A glutamate on a strand near the N-terminus marks this site on the bacterial transcriptional regulator MraZ, offering a nanobody both a negative charge and backbone hydrogen bonds.

Target sequence: MFLGEYHTKFTGQGRIILPKKFRFELSGGKELILSRGFEGCIWGFSIEKWKNEAEKQLEITATEEKARNLRRYLFSAAESVVLDDQGRFIISKLLLDYAQLKGEVVIVGAGDHFEIWDPLKWQKLISELMI

Starting nanobody: QVQLVESGGGLVQAGGSLRLSCAASGFTDGILRMAWFRRAPGKEREFVAAITVTSGYLFYTDSVKGRFTISRDHAKNTVSLQMNSLRPEDTAVYYCAALALDVSRLRYEPYWGQGTRVTVSA

Predicted complex (target, then binder):
């Protein structure tokens, strides 16, 4: 499972390091799937977990508008990225702009996936949960 | 099962110090951060300080920066708040809080202690 909250920063244009504990969840693989999450974050998956999520979405009847919109939302921005030897990966401009990521980011575990947040947006979400 | 237990509250004169402690039990590896909040008489509960469990990143509200220090015992799920240079406006019930992932619901959930009272006399 992906667990924990890590504050880090870009080391280059769109390049960041995946936390070591999250790299263990890849079972020796170096490939991630990134997609748009909700509330302006990026969702990240191992290949295995992405296949499970994709299968769930494809089982939902396409005649329902909410199901069609969710499929478009998740699949249209999904990208495969590869970790380098130091465990770093590059986030596309599309996803950087969507999540409005700048120099600092928060990477947080969400169980079967992880999330990448702008620090201010993450703090706002936490503040709303803690009232 | 899940518990947060605060200790260390009491009565102190302005300019004095207190150290609050909070012991967490019944949590799994899903705690993201531990925090202190406070509720002054007639006011809403407000954020004071937090620490992230895995990275040790620190947060403070502006009114306590330089006077309060949050720390965590890395061997235990225990968080402390060292409060120095106390002022009467620091008078409040101080709550320990934890933000944790509820894996079964895929949601981040807050957990609260019962609070410990701090009174700062002029």
């Amino acid at each position: 499972m992906f667990l924990g909250e890590y504050h880090t920063k870009f080391t280059g244009q769109g390049r960041i390091i995946l936390p070591k504990k999250f790299r263990f969840e890849l079972s020796g693989g170096k490939e991630l799937i990134l997609s748009r999450g909700f509330e302006g974050c990026i969702w990240g998956f191992s290949i295995e977990k992405w296949k499970n999520e994709a299968e769930k979405q494809l089982e939902i009847t396409a005649t329902e508008e909410k199901a069609r919109n969710l499929r478009r939302y998740l699949f249209s921005a999904a990208e495969s990225v590869v970790l380098d030897d130091q465990g770093r990966f590059i986030i596309s401009k599309l996803l950087l702009d969507y999540a409005q990521l700048k120099g600092e980011v928060v990477i947080v575990g969400a169980g079967d996936h992880f999330e990448i947040w702008d620090p201010l947006k993450w703090q706002k979400l936490i503040s709303e949960l803690m009232i | 099962q899940v518990q947060l237990v605060e200790s260390g509250g009491g009565l102190v004169q302005a300019g004095g110090s207190l150290r609050l402690s909070c012991a967490a039990s019944g949590f799994t590896d899903g705690i993201l951060r531990m925090a202190w909040f406070r509720r002054a008489p007639g006011k809403e509960r407000e954020f004071v300080a937090a620490i992230t469990v895995t990275s040790g990143y620190l947060f403070y509200t502006d009114s306590v920066k330089g006077r309060f220090t949050i720390s965590r015992d890395h061997a235990k799920n225990t968080v402390s708040l060292q409060m120095n240079s106390l002022r009467p406006e620091d008078t409040a019930v101080y709550y320990c809080a934890a933000l944790a992932l509820d894996v079964s619901r895929l949601r981040y959930e807050p957990y609260w202690g019962q609070g410990t009272r701090v009174t700062v006399s002029a």

Every structure and binding verdict here comes from computation, not experiment. Numbering runs sequentially along each chain, without an antibody scheme, making that glutamate Glu5. Each candidate modifies the reference, the best design so far, and is compared with it.

## Candidate 1: P110I

What does P110I do in CDR3?

Prediction: It ranks lower. The binder's Pro110 rests against target Leu129 and Met130, while isoleucine yields no reliable pose. Proline's ring may shape the loop in a way that hydrophobicity alone cannot.

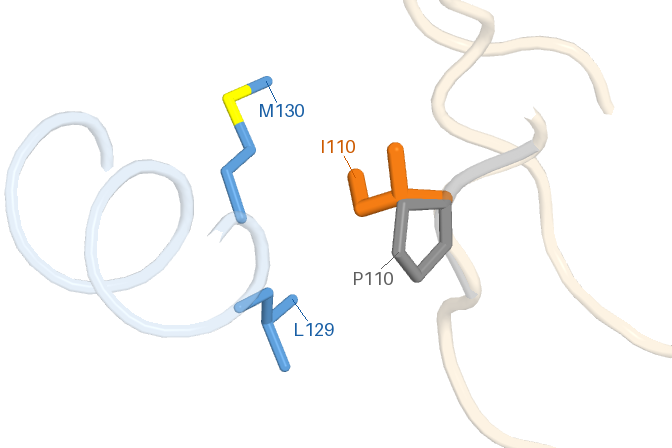
P110I is shown with the old side chain gray, the new one orange, and target Leu129 and Met130 blue. Only one of the repeated predictions is pictured each time, with dashes for its possible hydrogen bonds; the description keeps to bonds found in a majority of the models.

## Candidate 2: T54G

How does T54G in CDR2 fare?

Prediction: Predicted binding is greatly improved, and this becomes the reference. Threonine hydrogen-bonds to the target's Glu5 backbone and touches Tyr6, whereas glycine only grazes them. However, binder Val53 and Ser55 gain backbone-to-backbone hydrogen bonds with Glu5, and Ser55 now meets Tyr6. Glycine's flexibility probably lets the loop pair with the target strand.

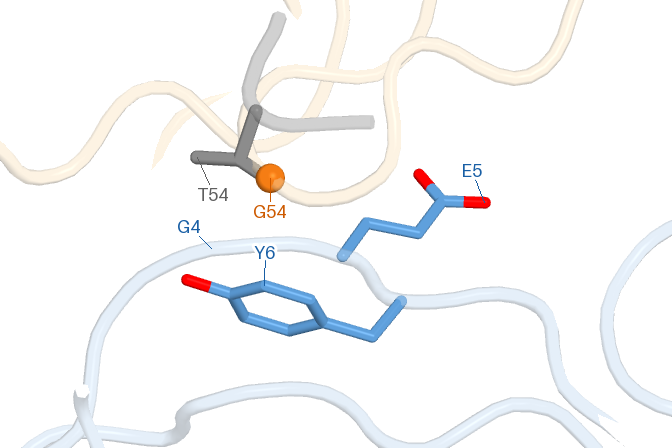
T54G appears beside target Gly4, Glu5 and Tyr6.

## Candidate 3: I31L, R33L, L101R, L106E

What follows from these CDR1 and CDR3 swaps?

Prediction: The candidate is far less likely to bind, by the model. In the reference, Arg33 forms a salt bridge with target Glu5, and Leu101 contacts target Ala110. The variant cannot be placed confidently. Losing the bridge or putting glutamate near target Asp112 could contribute, but neither is isolated.

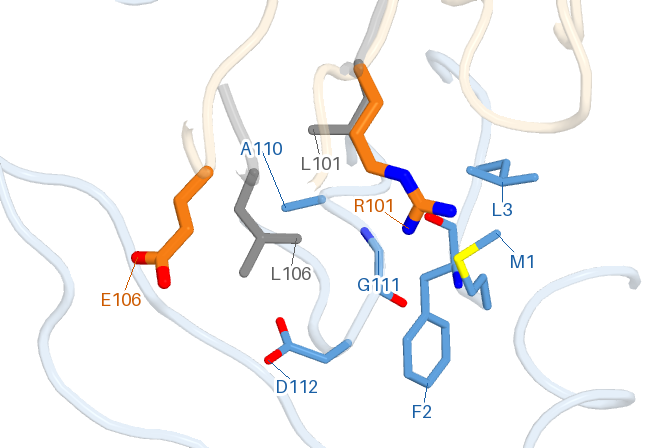
L101R and L106E are overlaid on the reference pose near target Ala110 and Asp112.

## Candidate 4: I31S, R33L, T52R, L101F

How does this set, spanning all three CDRs, compare?

Prediction: It ranks far lower, with no dependable pose. The binder again loses Arg33, while its small Thr52, which lies against target Glu5, becomes a long arginine. Crowding is plausible, though the four effects cannot be separated.

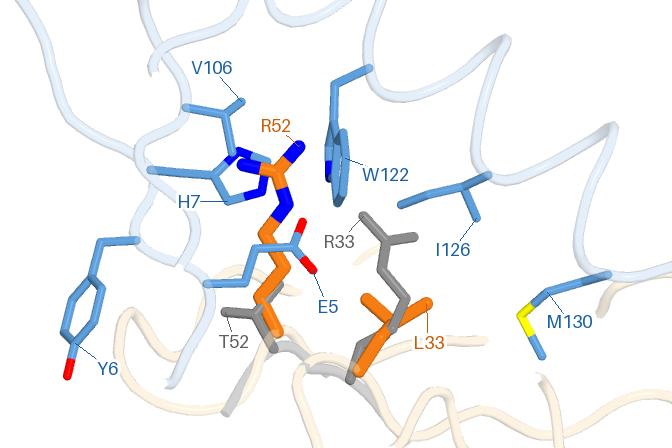
R33L and T52R are overlaid on the reference pose near target Glu5, His7 and Ile126.

## Candidate 5: L106R

What happens with L106R in CDR3?

Prediction: The swap is predicted to be beneficial and joins T54G in the reference. Leucine scarcely reaches target Ala110 and Asp112, but arginine forms salt bridges with target Glu53 and Asp112. Their attraction apparently outweighs repulsion from the target's nearby Lys56.

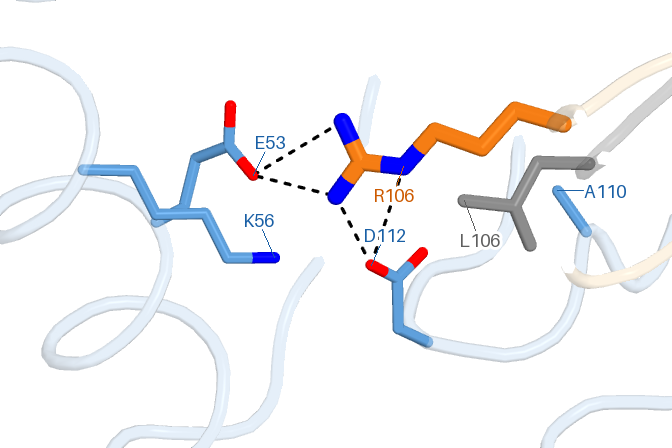
L106R appears among target Glu53, Lys56, Ala110 and Asp112.

## Candidate 6: L99Y

Where does L99Y in CDR3 leave the design?

Prediction: It comes out far behind. The binder's Leu99 nestles against target Ile126 and Met130. Tyrosine gives no trustworthy pose, perhaps because its rigid ring and polar hydroxyl fit this greasy surface poorly.

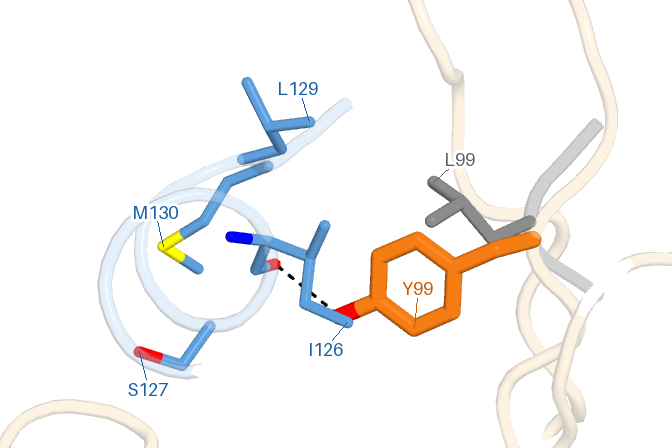
L99Y appears beside target Ile126, Leu129 and Met130.

## Candidate 7: G54S, L99Y, L101Q, R106T

What if L99Y accompanies these other CDR2 and CDR3 swaps?

Prediction: Predicted binding is sharply reduced, and the pose is uncertain. The binder gives up flexible Gly54, the salt bridges of Arg106 and two leucines facing nonpolar target residues. L99Y alone already brings a large drop, so little can be concluded about the others.

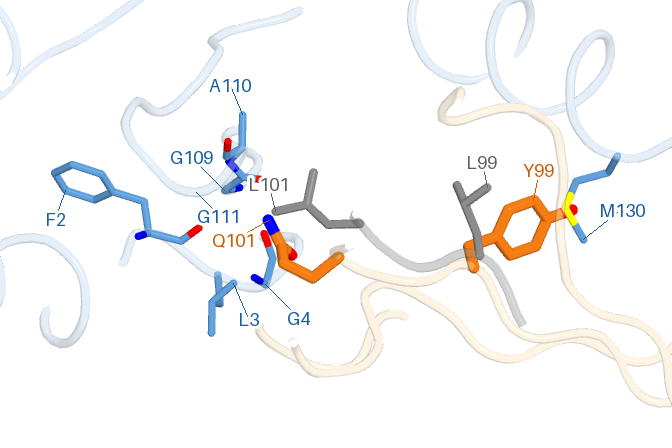
L99Y and L101Q are overlaid on the reference pose near target Ala110 and Met130.

## Candidate 8: R33W, G54D, F59M, Y108H

How do these swaps across the three CDRs rank?

Prediction: They rank far lower. In the reference, Arg33 pairs with target Glu5, Phe59 leans on target His7, and Tyr108 hydrogen-bonds to target Glu115 while touching Trp122. Disturbing any of these could matter, but no reliable pose emerges and no swap can be singled out.

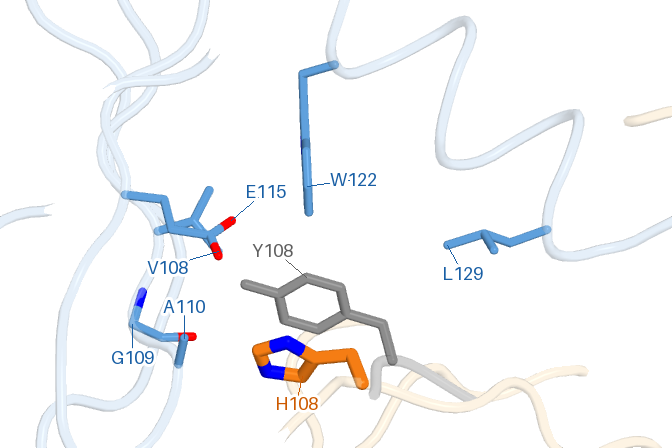
Y108H appears near target Glu115 and Trp122.

## Candidate 9: T52Y, V53K, S55F, P110L

What do three larger CDR2 residues do alongside P110L?

Prediction: Together they are predicted to be strongly deleterious. Binder Thr52, Val53 and Ser55 all hydrogen-bond to the target's Glu5 backbone, and added bulk might obstruct that approach. The new arrangement is unresolved, and losing the binder's Pro110 may also contribute.

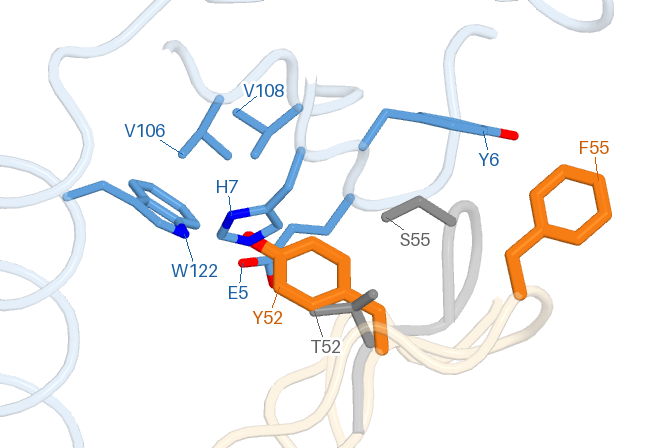
S55F and T52Y are overlaid on the reference pose near target Glu5, Tyr6 and His7.

## Candidate 10: R33Y

What does R33Y alone do in CDR1?

Prediction: By the model, binding becomes far less likely. Arginine forms the salt bridge to target Glu5, hydrogen-bonds to Gln123 and lies along Ile126. Tyrosine cannot be placed with confidence. The missing positive charge is a likely cause, consistent with the candidates carrying leucine or tryptophan here.

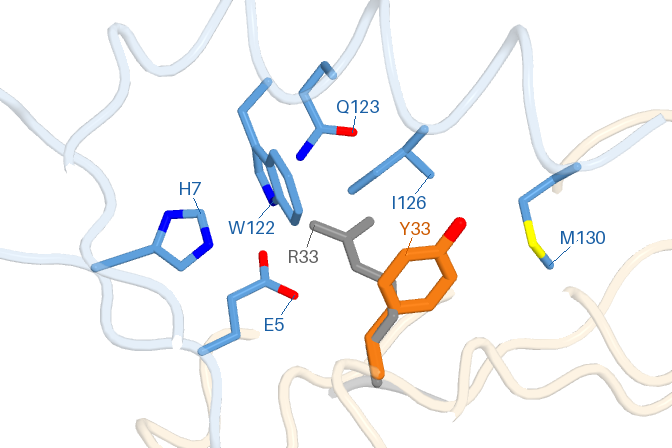
R33Y is overlaid on the reference pose near target Glu5, Gln123 and Ile126.

## Candidate 11: G54Q

How does G54Q affect the design?

Prediction: It comes out behind. Where glycine makes little contact, glutamine touches target Gly4 and Tyr6 and hydrogen-bonds to Lys21. Yet binder Val53 and Ser55 lose their backbone pairing with Glu5. As with threonine, side-chain contacts here seem to cost more valuable backbone bonds.

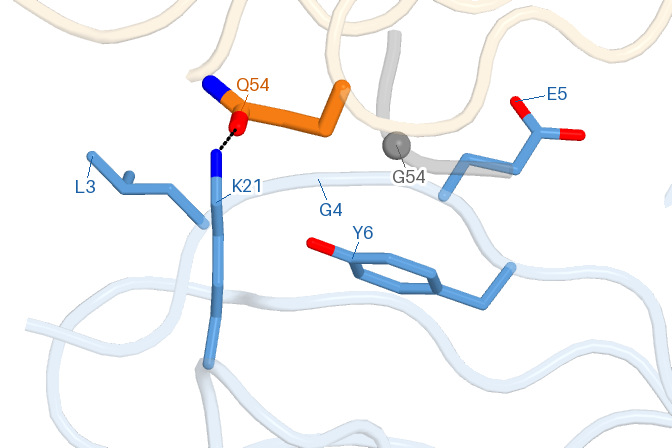
G54Q appears beside target Gly4, Glu5, Tyr6 and Lys21.

## Candidate 12: F59S

What is the effect of F59S in CDR2?

Prediction: Modelled binding is greatly reduced. The binder's Phe59 sits against target His7, and the serine variant has no convincing pose. A short polar side chain presumably cannot cover the histidine ring as phenylalanine does.

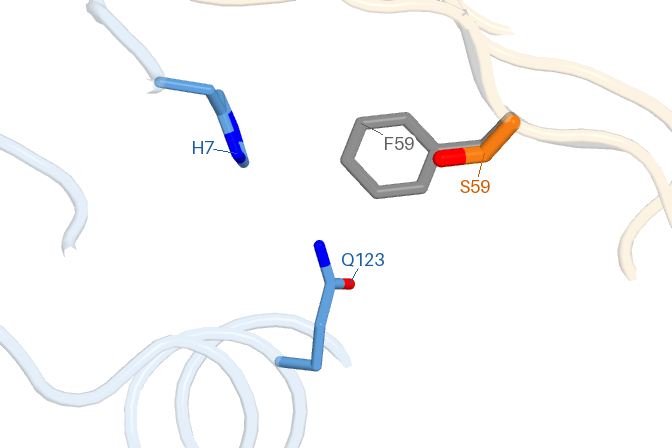
F59S is overlaid on the reference pose near target His7 and Gln123.

## Candidate 13: D29E, S55D, Y57K, V103F

How does this combination across all three CDRs fare?

Prediction: It comes out ahead, and all four swaps enter the reference. Like serine, binder Asp55 bonds to the target backbone at Glu5 and His7 and touches Tyr6. Binder Glu29 still grazes target Leu3, Lys57 keeps the contact with His7, and Phe103 keeps that with Met1. Binder Leu99 additionally reaches target Trp122. These largely unchanged contacts do not reveal which swap helps.

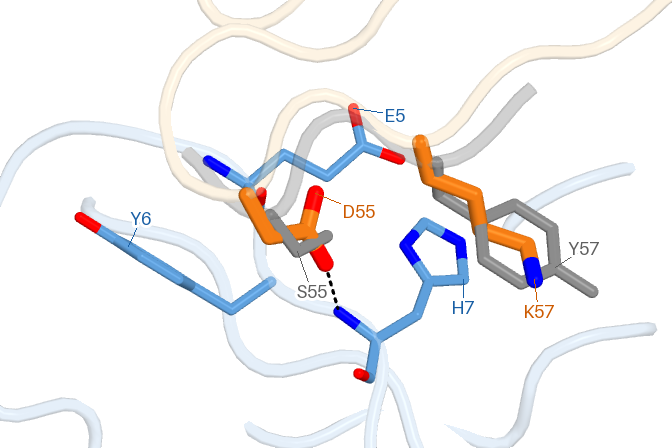
S55D and Y57K appear along target Glu5, Tyr6 and His7.

## Candidate 14: E29F, K57N, A97W, F103Y

What comes of three swaps to aromatic residues plus K57N?

Prediction: The candidate ranks far lower. Binder Phe29 and Trp97 gain packing against target Met1 and Met130, respectively, while Tyr103 shifts from Met1 to target Gly111 and Asp112. Binder Asn57 hardly reaches His7, and Arg33, Val53 and Pro110 each lose a contact. The added bulk may unseat the interface, though no single cause is isolated.

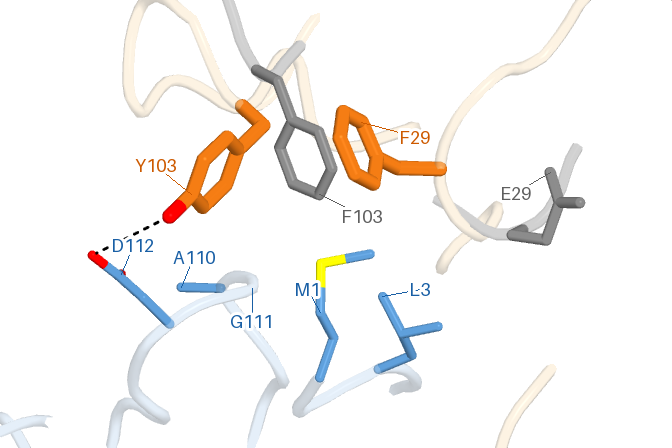
F103Y and E29F appear near target Met1, Gly111 and Asp112.

## Candidate 15: D55G

What does D55G do next to the binder's Gly54?

Prediction: Predicted binding is reduced. Glycine retains backbone pairing with target Glu5 but loses aspartate's contact with Tyr6 and hydrogen bond to the His7 backbone. Unlike its neighbour, this position seems to benefit from a small polar side chain.

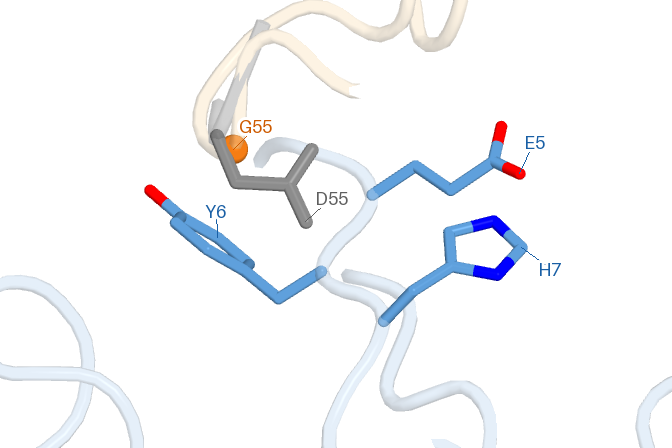
D55G appears beside target Glu5, Tyr6 and His7.

## What MraZ wants from a binder

Candidate 13 is the best overall and ranks far above the start in the prediction, carrying D29E, T54G, S55D, Y57K, V103F and L106R.

Final sequence: QVQLVESGGGLVQAGGSLRLSCAASGFTEGILRMAWFRRAPGKEREFVAAITVGDGKLFYTDSVKGRFTISRDHAKNTVSLQMNSLRPEDTAVYYCAALALDFSRRRYEPYWGQGTRVTVSA

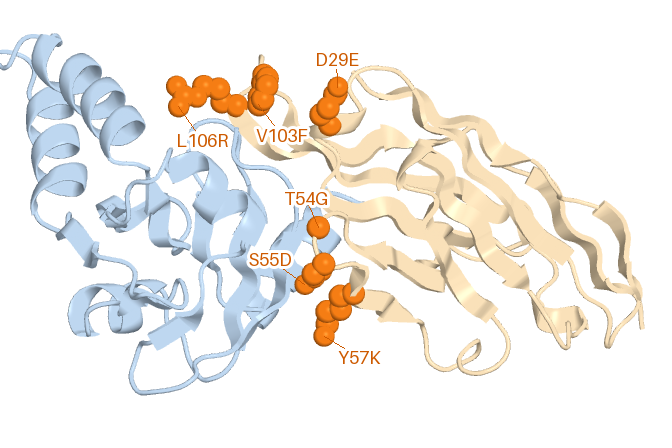
The final complex shows MraZ in pale blue and the nanobody in pale orange, with side chains that differ from the start as orange spheres.

Along the target's Glu5 strand, the predictions favor backbone pairing through binder positions 53 and 55, with glycine at 54 and a small polar residue at 55. They also favor an aromatic ring at 59 against target His7, and arginines at 33 and 106 facing target Glu5 and Asp112.

The target's hydrophobic patch of Trp122, Ile126, Leu129 and Met130 is best served in the model by keeping binder Leu99 and Pro110. Binder Tyr108 and framework Phe37 and Trp112 also cover it, though their individual importance is untested.

The predictions argue against removing the charge at binder position 33, adding a side chain at 54, shrinking 55 or 59, placing tyrosine at 99, or replacing the proline at 110. They also disfavor extra contacts that come at the expense of backbone pairing with the target strand.